# Exploring substitutions in a minibinder against a hexosyltransferase

The target is a hexosyltransferase from Panagrolaimus sp. JU765.

Target sequence: MMMWKVLNCPKADFFFRTNDDSIVNTLNLKYFTDYEKKQPLQKESKKIYGRLFKELLVCRETKYKWYVSEADFNETVYPDFCDGGACIYTNNAMRAIIEKMPETRYFWVDDVLYGGILAQKGNVTLIDRWDLFRHLSNDDYLKYKAGRYSWMNFVSLHVDFIDSLLP

Starting binder sequence: QITVPKERVDAAPGMMRIKKSKDIEIAIAKDYDDDKYVLKMKNKKTGKTVTLKGKDSPVSGSADSNSVEMEFDDDNIIVKYSN

Computed backbone of the complex, before any changes:
């Protein structure tokens, strides 16, 4: 399940998207958005900050989780896109994406649709911040839980598996 | 050689193309069914391909004169290739 959070109320300067199984460092999130809010022309900017994928190959083998048929997407390479599991949109990026939805063919890989196809149509700039939006293994999560995780500047940590419900 | 962060391959909803030249193309993805990495190399001169699958131990293969090896450490996949 994906969750959206409006940042810098009352004016919604930024929108933060995250999966419900992500760990968020709210202090670092605030530091990031406060810094970006102060930049020249921030209110006019159309940006997505996130985990940038460039020229990712479409997976055509049905045995893989991310299989996509040619009927669903007929190109061999995805446009550049930011992963939607944890990212930040400027207000104008969000508006541009919404504005382009009615003229855009649906595609079920929503990261590619919103953070790629629609972002491109809306002239949204994609900013790579893999340093802030991390994707942890279970081993790294165990290090984090034990206080031994060395990377403390993250905004969000996505975990492949959380073993909190197993004996 | 090419060092690929596992973090990025694990997150990708497709195959990451890690090498593209006139002679060779290499791409890598995670197979979530068995939690292994799958590497595909294409020899662009002959059209032949090789597929490697592994997780912990090094694996290697060839497509005619082009060879490739995939090794693993805690954080990375290390891909070695030759013409």
């Amino acid at each position: 399940m994906m969750m959206w959070k409006v940042l810098n109320c009352p004016k919604a300067d930024f929108f933060f998207r995250t999966n419900d199984d992500s760990i968020v460092n709210t202090l670092n999130l605030k530091y990031f958005t406060d810094y970006e809010k102060k930049q020249p022309l921030q209110k006019e900017s159309k940006k997505i900050y996130g985990r940038l994928f460039k020229e990712l190959l479409v997976c055509r083998e049905t045995k893989y989780k991310w299989y996509v048929s040619e009927a669903d997407f007929n190109e061999t390479v995805y446009p550049d896109f930011c992963d939607g599991g944890a990212c930040i949109y400027t207000n104008n990026a969000m508006r541009a994406i919404i504005e382009k939805m009615p003229e855009t063919r649906y595609f079920w890989v929503d990261d590619v649709l919103y953070g790629g196809i629609l972002a491109q149509k809306g002239n949204v700039t994609l900013i790579d911040r893999w340093d802030l939006f991390r994707h942890l293994s279970n081993d790294d999560y165990l290090k984090y839980k034990a206080g031994r995780y060395s990377w403390m500047n993250f905004v969000s940590l996505h975990v492949d598996f959380i073993d909190s419900l197993l004996p | 050689q090419i060092t690929v962060p596992k973090e990025r391959v694990d997150a990708a909803p497709g195959m990451m193309r890690i090498k593209k030249s006139k002679d060779i193309e290499i791409a890598i993805a995670k197979d979530y069914d068995d939690d292994k990495y799958v590497l595909k190399m294409k020899n662009k001169k002959t059209g032949k391909t090789v597929t490697l699958k592994g997780k912990d131990s090094p694996v290697s293969g060839s497509a005619d004169s082009n060879s490739v090896e995939m090794e693993f450490d805690d954080d990375n996949i290390i891909v070695k290739y030759s013409n």

All structures and changes in binding described here come from computation, not from measurement.

## A12Y

Binder A12 sits in a loop against target F53 and L56. What happens when a tyrosine meets these hydrophobic residues?

The substitution is expected to reduce affinity sharply, so the starting design remains the parent, the design on which the next mutant is built. No reliable binding pose emerges, perhaps because the ring needs more room than alanine's methyl group.

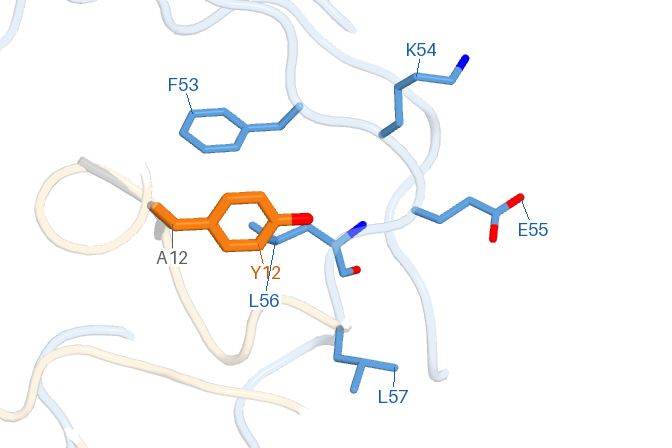
A12Y is overlaid on the parent's pose near target F53 and L56, with the old side chain gray, the new one orange and target residues blue. Throughout, dashed lines are the polar contacts of just the one model drawn; the text goes by what most predictions agree on, which may be fewer bonds.

## R8V/A12F

Binder R8, in the first helix, lies against target W130. How does valine fare there, together with phenylalanine in place of A12?

This mutant is expected to reduce affinity greatly and is set aside. Its position on the target is uncertain. Valine may fall short of W130 and phenylalanine may crowd its neighbors, but the two effects cannot be separated.

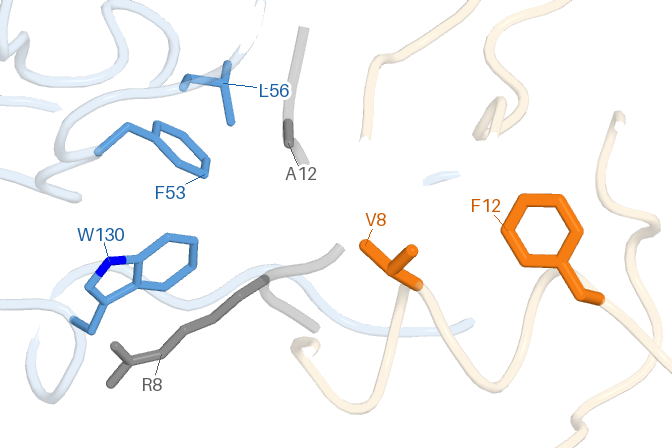
R8V/A12F is laid onto the parent's pose beside target F53, L56 and W130.

## M15A

Binder loop residue M15 touches target L57, and their backbones share a hydrogen bond. Is alanine enough here?

Trimming the side chain is expected to reduce affinity severely, and methionine stays. The complex can no longer be modelled with confidence. Alanine has the same backbone groups, so the likely loss is the hydrophobic contact that supports the hydrogen bond.

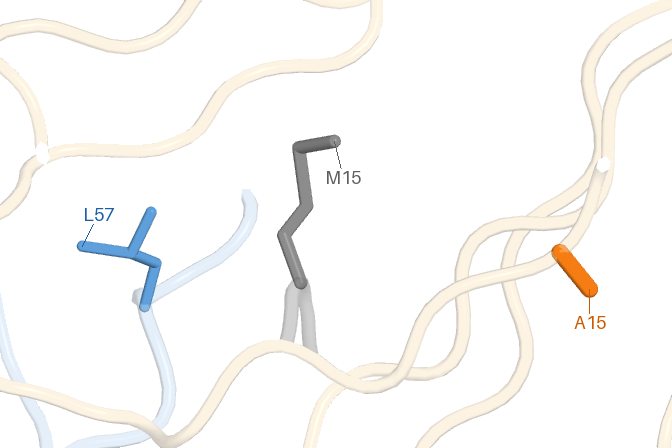
M15A appears in the parent's pose next to target L57.

## G14V

G14, in the same binder loop, only grazes target L56, L57, C59 and W66. What does adding a valine side chain do?

It is expected to reduce affinity steeply, leaving the parent unchanged. No dependable pose is found. Valine branches right beside the backbone, which may distort a loop shape that glycine adopts easily.

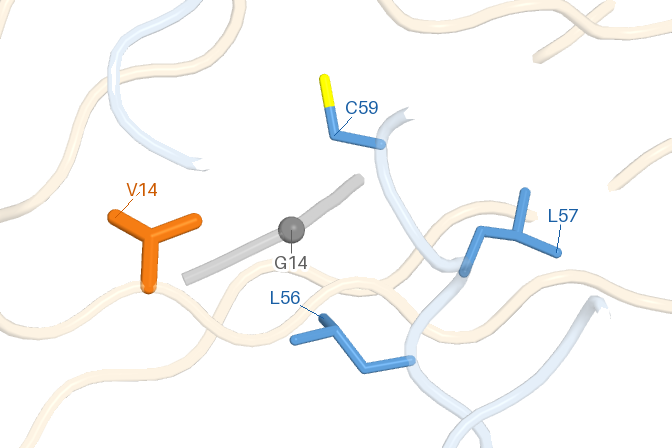
G14V is superimposed on the parent near target L56, L57 and C59.

## D31R/V38I

On the binder's third strand, D31 rests against target Y64, which V38 on the fourth strand just brushes. How do arginine and isoleucine compare?

Together they are expected to reduce affinity by a wide margin, and neither is kept. The binding arrangement becomes unclear. Either the reversed charge or the added bulk near Y64 could be responsible.

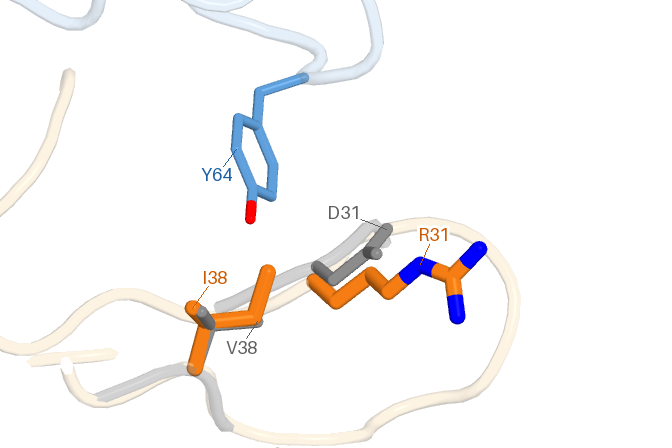
D31R/V38I is drawn on the parent's pose with target Y64.

## D10T

Binder D10, in the first helix, makes only glancing contact with target H135 and D160. Does a change to threonine matter?

The change is expected to reduce affinity strongly, so aspartate remains. The mutant has no trustworthy pose, and the old contacts do not explain why. One possibility is that threonine, which has a low preference for helices, unsettles the local backbone.

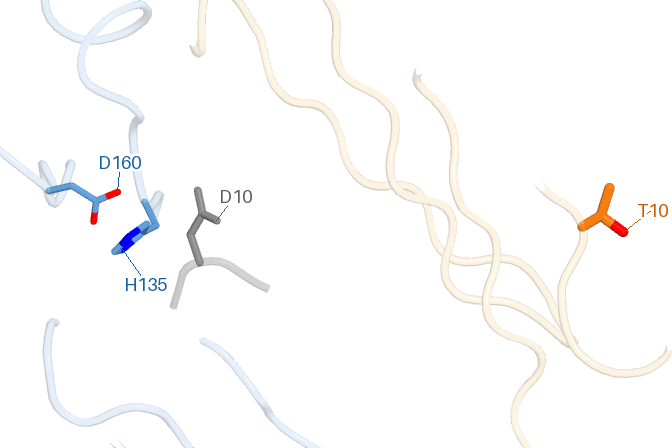
D10T is shown in the parent's pose with target H135 and D160.

## K40E

K40, on the binder's fourth strand, forms a salt bridge with target E61. What follows from reversing its charge?

Glutamate is expected to reduce affinity drastically and is not carried forward. The prediction fails to settle on a complex, plausibly because an attractive pair has become two negative charges facing each other.

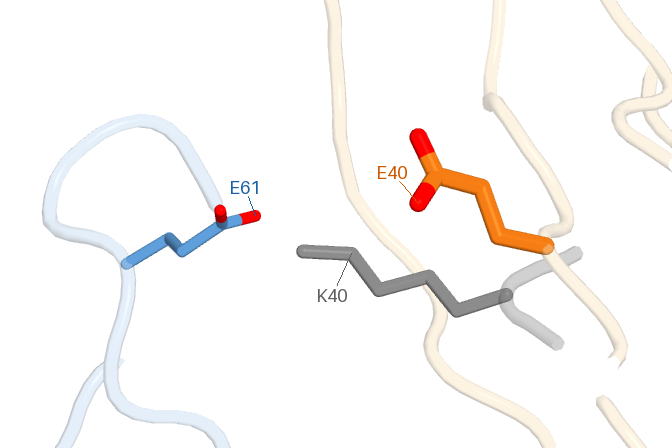
K40E is overlaid on the parent beside target E61.

## P13F

Binder loop residue P13 nestles against target L56, W66 and F81. Does phenylalanine suit this largely aromatic patch?

The substitution is expected to reduce affinity greatly, and the parent keeps proline. New contacts cannot be assigned reliably. Proline's compact ring restricts the backbone, so phenylalanine may both loosen the loop and overfill the site.

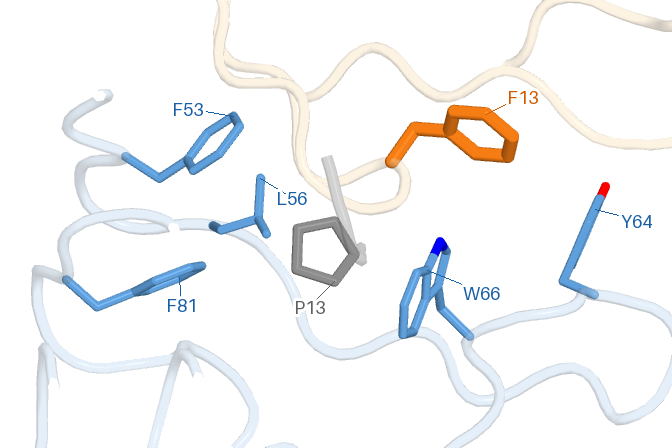
P13F is placed in the parent's pose among target F53, L56, Y64, W66 and F81.

## R17I/E25P

R17, on the binder's second strand, forms a salt bridge with target E55 and touches target L57. Binder E25, on the third strand, scarcely reaches L57. What comes of isoleucine and proline at these sites?

The pair is expected to reduce affinity severely and is dropped. No convincing complex is predicted. Isoleucine cannot form the salt bridge, and proline lacks the backbone hydrogen used in strand pairing, so either could be at fault.

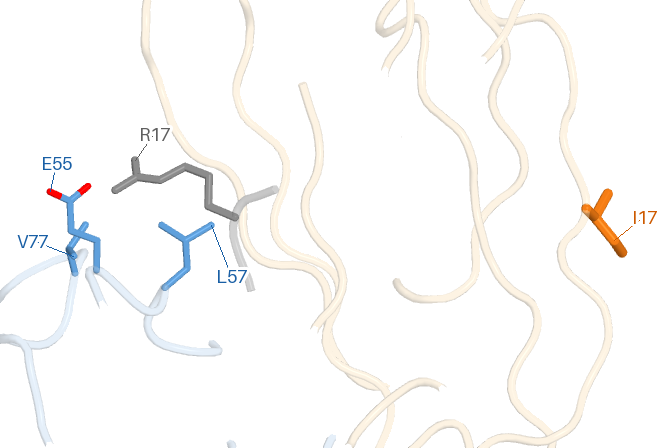
R17I is laid onto the parent's pose near target E55, L57 and V77.

## E7I/M15R

Binder E7, in the first helix, lies against target W130, forms a salt bridge with target R134 and hydrogen bonds to the backbone of target H135. What if it becomes isoleucine while binder M15, beside target L57, becomes arginine?

These substitutions are expected to reduce affinity sharply, and the parent stands. The mutant cannot be placed with confidence. Isoleucine supports neither polar interaction, and arginine brings charge to a hydrophobic contact, so both may contribute.

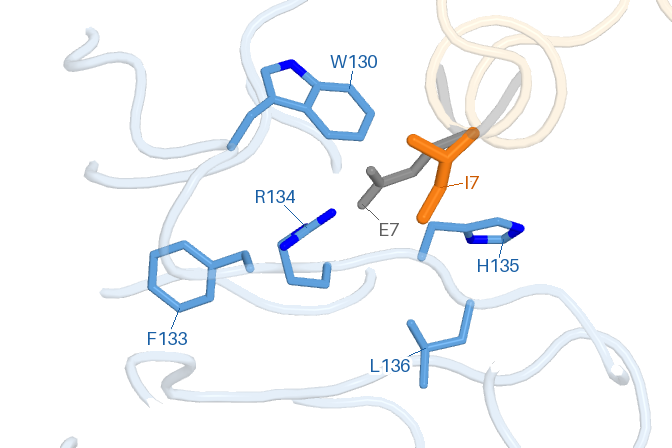
E7I appears on the parent's pose with target W130, R134 and H135.

## A12K

Lysine is more slender and flexible than an aromatic residue. How does it do in place of binder A12, against target F53 and L56?

It is expected to reduce affinity substantially, so alanine is retained. The pose is unresolved. Lysine is still much larger than alanine, and its charge would probably be costly to bury.

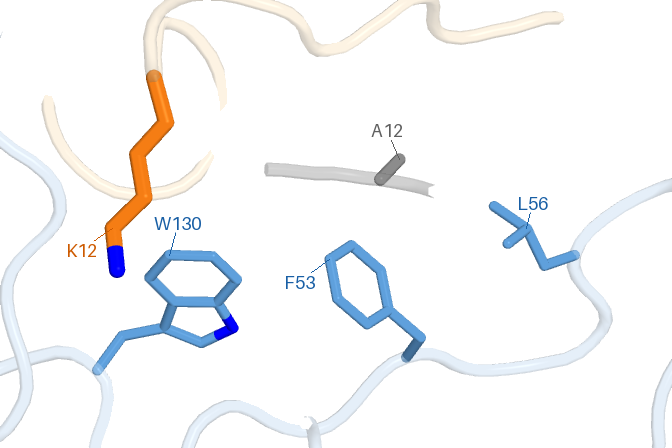
A12K is superimposed on the parent beside target F53, L56 and W130.

## A12V/D31W

Binder A12 contacts target F53 and L56, while binder D31 meets target Y64. What is the effect of a modest enlargement at the first site and tryptophan at the second?

The combination is expected to reduce affinity heavily and is discarded. It yields no credible pose. Crowding at position 12 would fit the earlier mutants, although tryptophan could also be too bulky beside Y64.

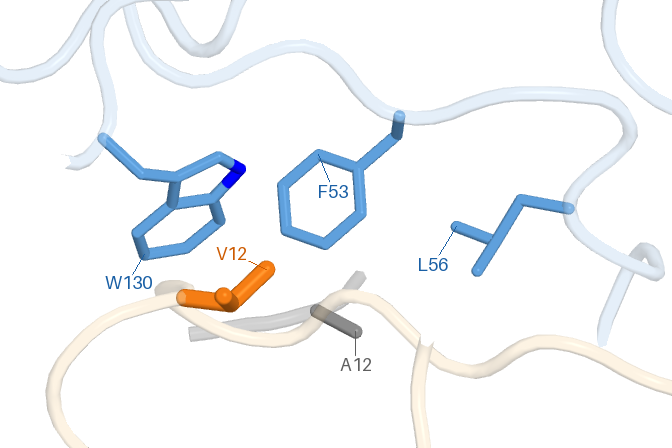
A12V is drawn in the parent's pose with target F53, L56 and W130.

## R17E

Binder R17 pairs with target E55 and leans on target L57. How does glutamate fare there as the only substitution?

This reversal is expected to reduce affinity steeply, and arginine stays. No well-defined complex results. Repulsion from E55 is a likely cause, and loss of the salt bridge is common to this mutant and R17I/E25P.

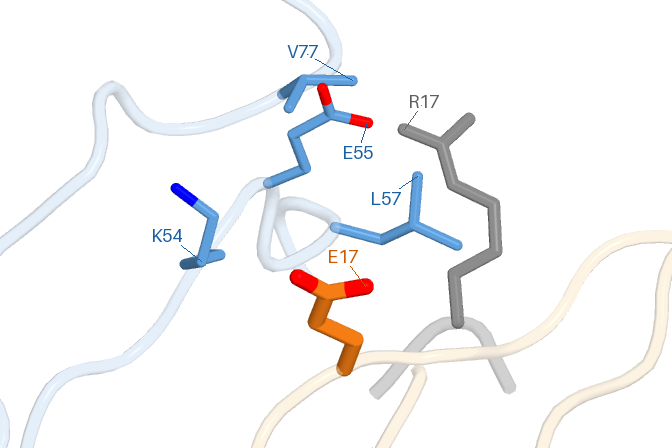
R17E is overlaid on the parent near target K54, E55, L57 and V77.

## A11V

A11, at the end of the binder's first helix, sits against target W130 and H135. What difference do valine's two extra carbons make?

They are expected to reduce affinity greatly, so the parent is unchanged. With no secure pose to inspect, a reasonable guess is that the helix lies too close to these rings to accept a branched side chain.

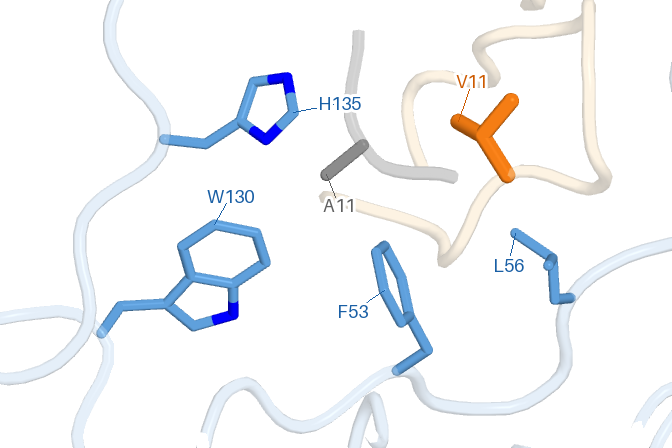
A11V is set in the parent's pose among target F53, L56, W130 and H135.

## G14F/K55D

Binder G14 lightly brushes target L56, L57, C59 and W66, while binder K55, in another loop, has no lasting target contact. What happens with phenylalanine at the first and aspartate at the second?

This mutant is expected to enhance affinity and becomes the parent, carrying both substitutions forward. F14 lies along target L57, V58 and C59. Binder R8 gains a salt bridge with target D128, and binder A11 and M16 now reach target F53. In exchange, binder A12 and M16 lose target L56, and binder P13 loses target F81.

The flat ring plausibly covers hydrophobic surface that glycine leaves open, without valine's branching next to the backbone. Neither substitution is tested alone, however, so the credit belongs to the pair.

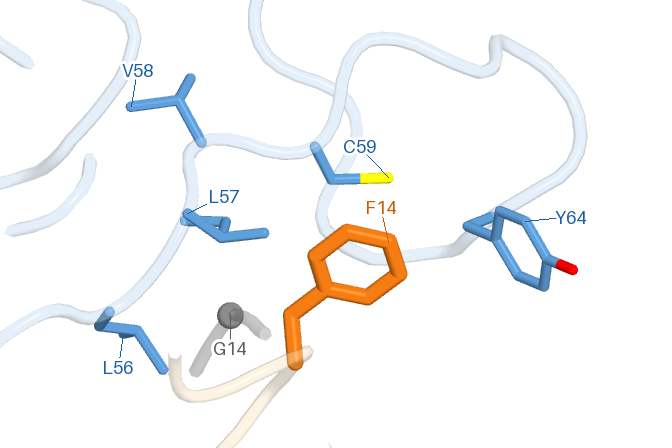
G14F is shown with target L56, L57, V58, C59 and Y64.

## Y32R

Binder loop residue Y32 touches target K65 in the starting design, but rests against target D160 in the present parent. How does arginine compare?

Arginine is expected to enhance affinity, and this mutant takes over as the parent. R32 has no persistent target contact of its own. Elsewhere, binder A12 regains target L56, and binder F14 shifts from target L57, V58 and C59 to target L56 and W66.

Direct contacts at position 32 do not explain the gain. The positive charge may act at a distance, or removing tyrosine may let the binder settle differently.

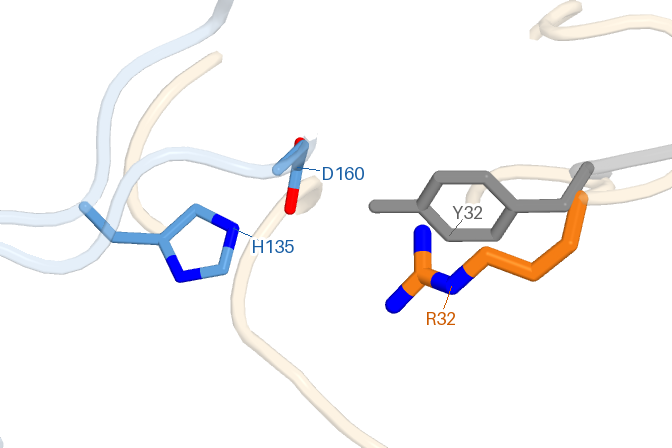
Y32R is shown with target H135 and D160.

## R32D

Binder R32 has no regular partner on the target. What does exchanging it for aspartate do?

The exchange is expected to reduce affinity sharply, so R32 is kept. The pose becomes uncertain, and again no direct contact accounts for the result. Arginine ranks above tyrosine and far above aspartate, which suggests an electrostatic effect, possibly involving target D160.

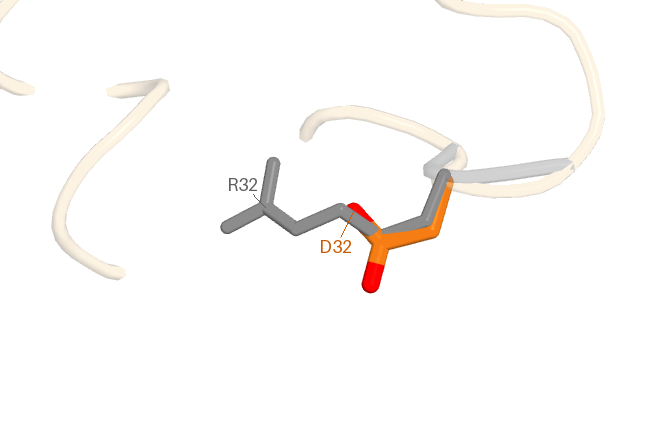
R32D is laid onto the parent's pose, with no target residue near enough to draw.

## A12Y/M15Y

In the parent, A12 touches target F53 and L56, while M15 holds target L57 through side-chain contact and a backbone hydrogen bond. How does the loop respond to tyrosine at both positions?

The two tyrosines are expected to reduce affinity severely, and neither is adopted. No reliable complex is obtained. A12Y alone is predicted to damage the starting design, so crowding there may be sufficient, leaving the role of M15Y open.

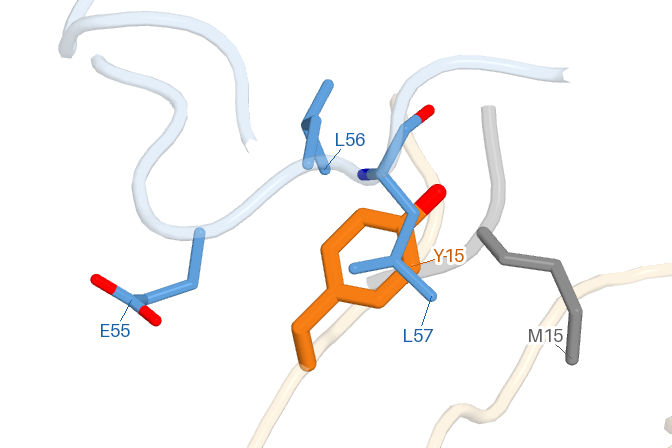
M15Y is overlaid on the parent beside target E55, L56 and L57.

## The design with G14F/Y32R/K55D

The best design overall carries G14F/Y32R/K55D, which together are expected to enhance affinity greatly over the start. Its interface is modelled with confidence.

Final binder sequence: QITVPKERVDAAPFMMRIKKSKDIEIAIAKDRDDDKYVLKMKNKKTGKTVTLKGDDSPVSGSADSNSVEMEFDDDNIIVKYSN

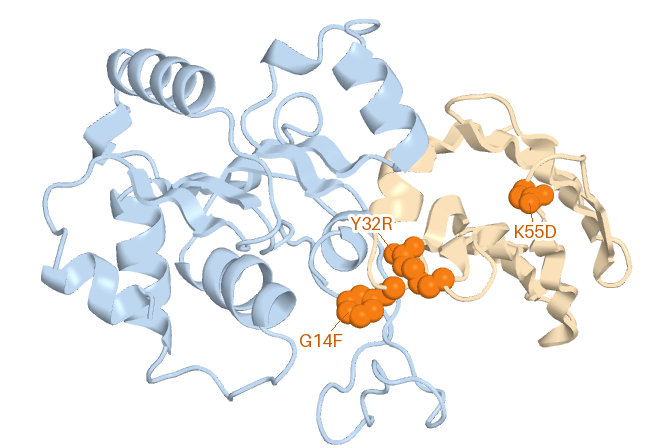
The whole final complex shows the target in pale blue and the binder in pale orange, with the G14F/Y32R/K55D side chains as orange spheres.

## What the predictions favor

The predictions favor an interface carried by binder positions 7 to 17, with a hydrophobic center between charged ends. At one end, binder E7 and R8 pair with target R134 and D128 while both lie against target W130, and E7 also bonds to the backbone of target H135. At the other, binder R17 meets target E55 through both a salt bridge and a backbone hydrogen bond.

In the center, the preferred size depends on position. Small side chains suit binder A11, against target F53, W130 and H135, and binder A12 and P13, against target F53 and L56. Binder position 14 accommodates phenylalanine, which in the final model reaches target L56, W66, Y78, F81 and V109. Binder M15 and M16 supply flexible hydrophobic contacts to target L57 and L56 respectively, with M15 also pairing backbone to backbone.

Outside this stretch, the predictions favor keeping binder R32 and K40 positive, while the separate value of binder D55 is unknown. On the binder, they argue against enlarging positions 11 to 13, placing threonine at 10 or valine at 14, shortening M15 to alanine, and putting negative charge at 17, 32 or 40.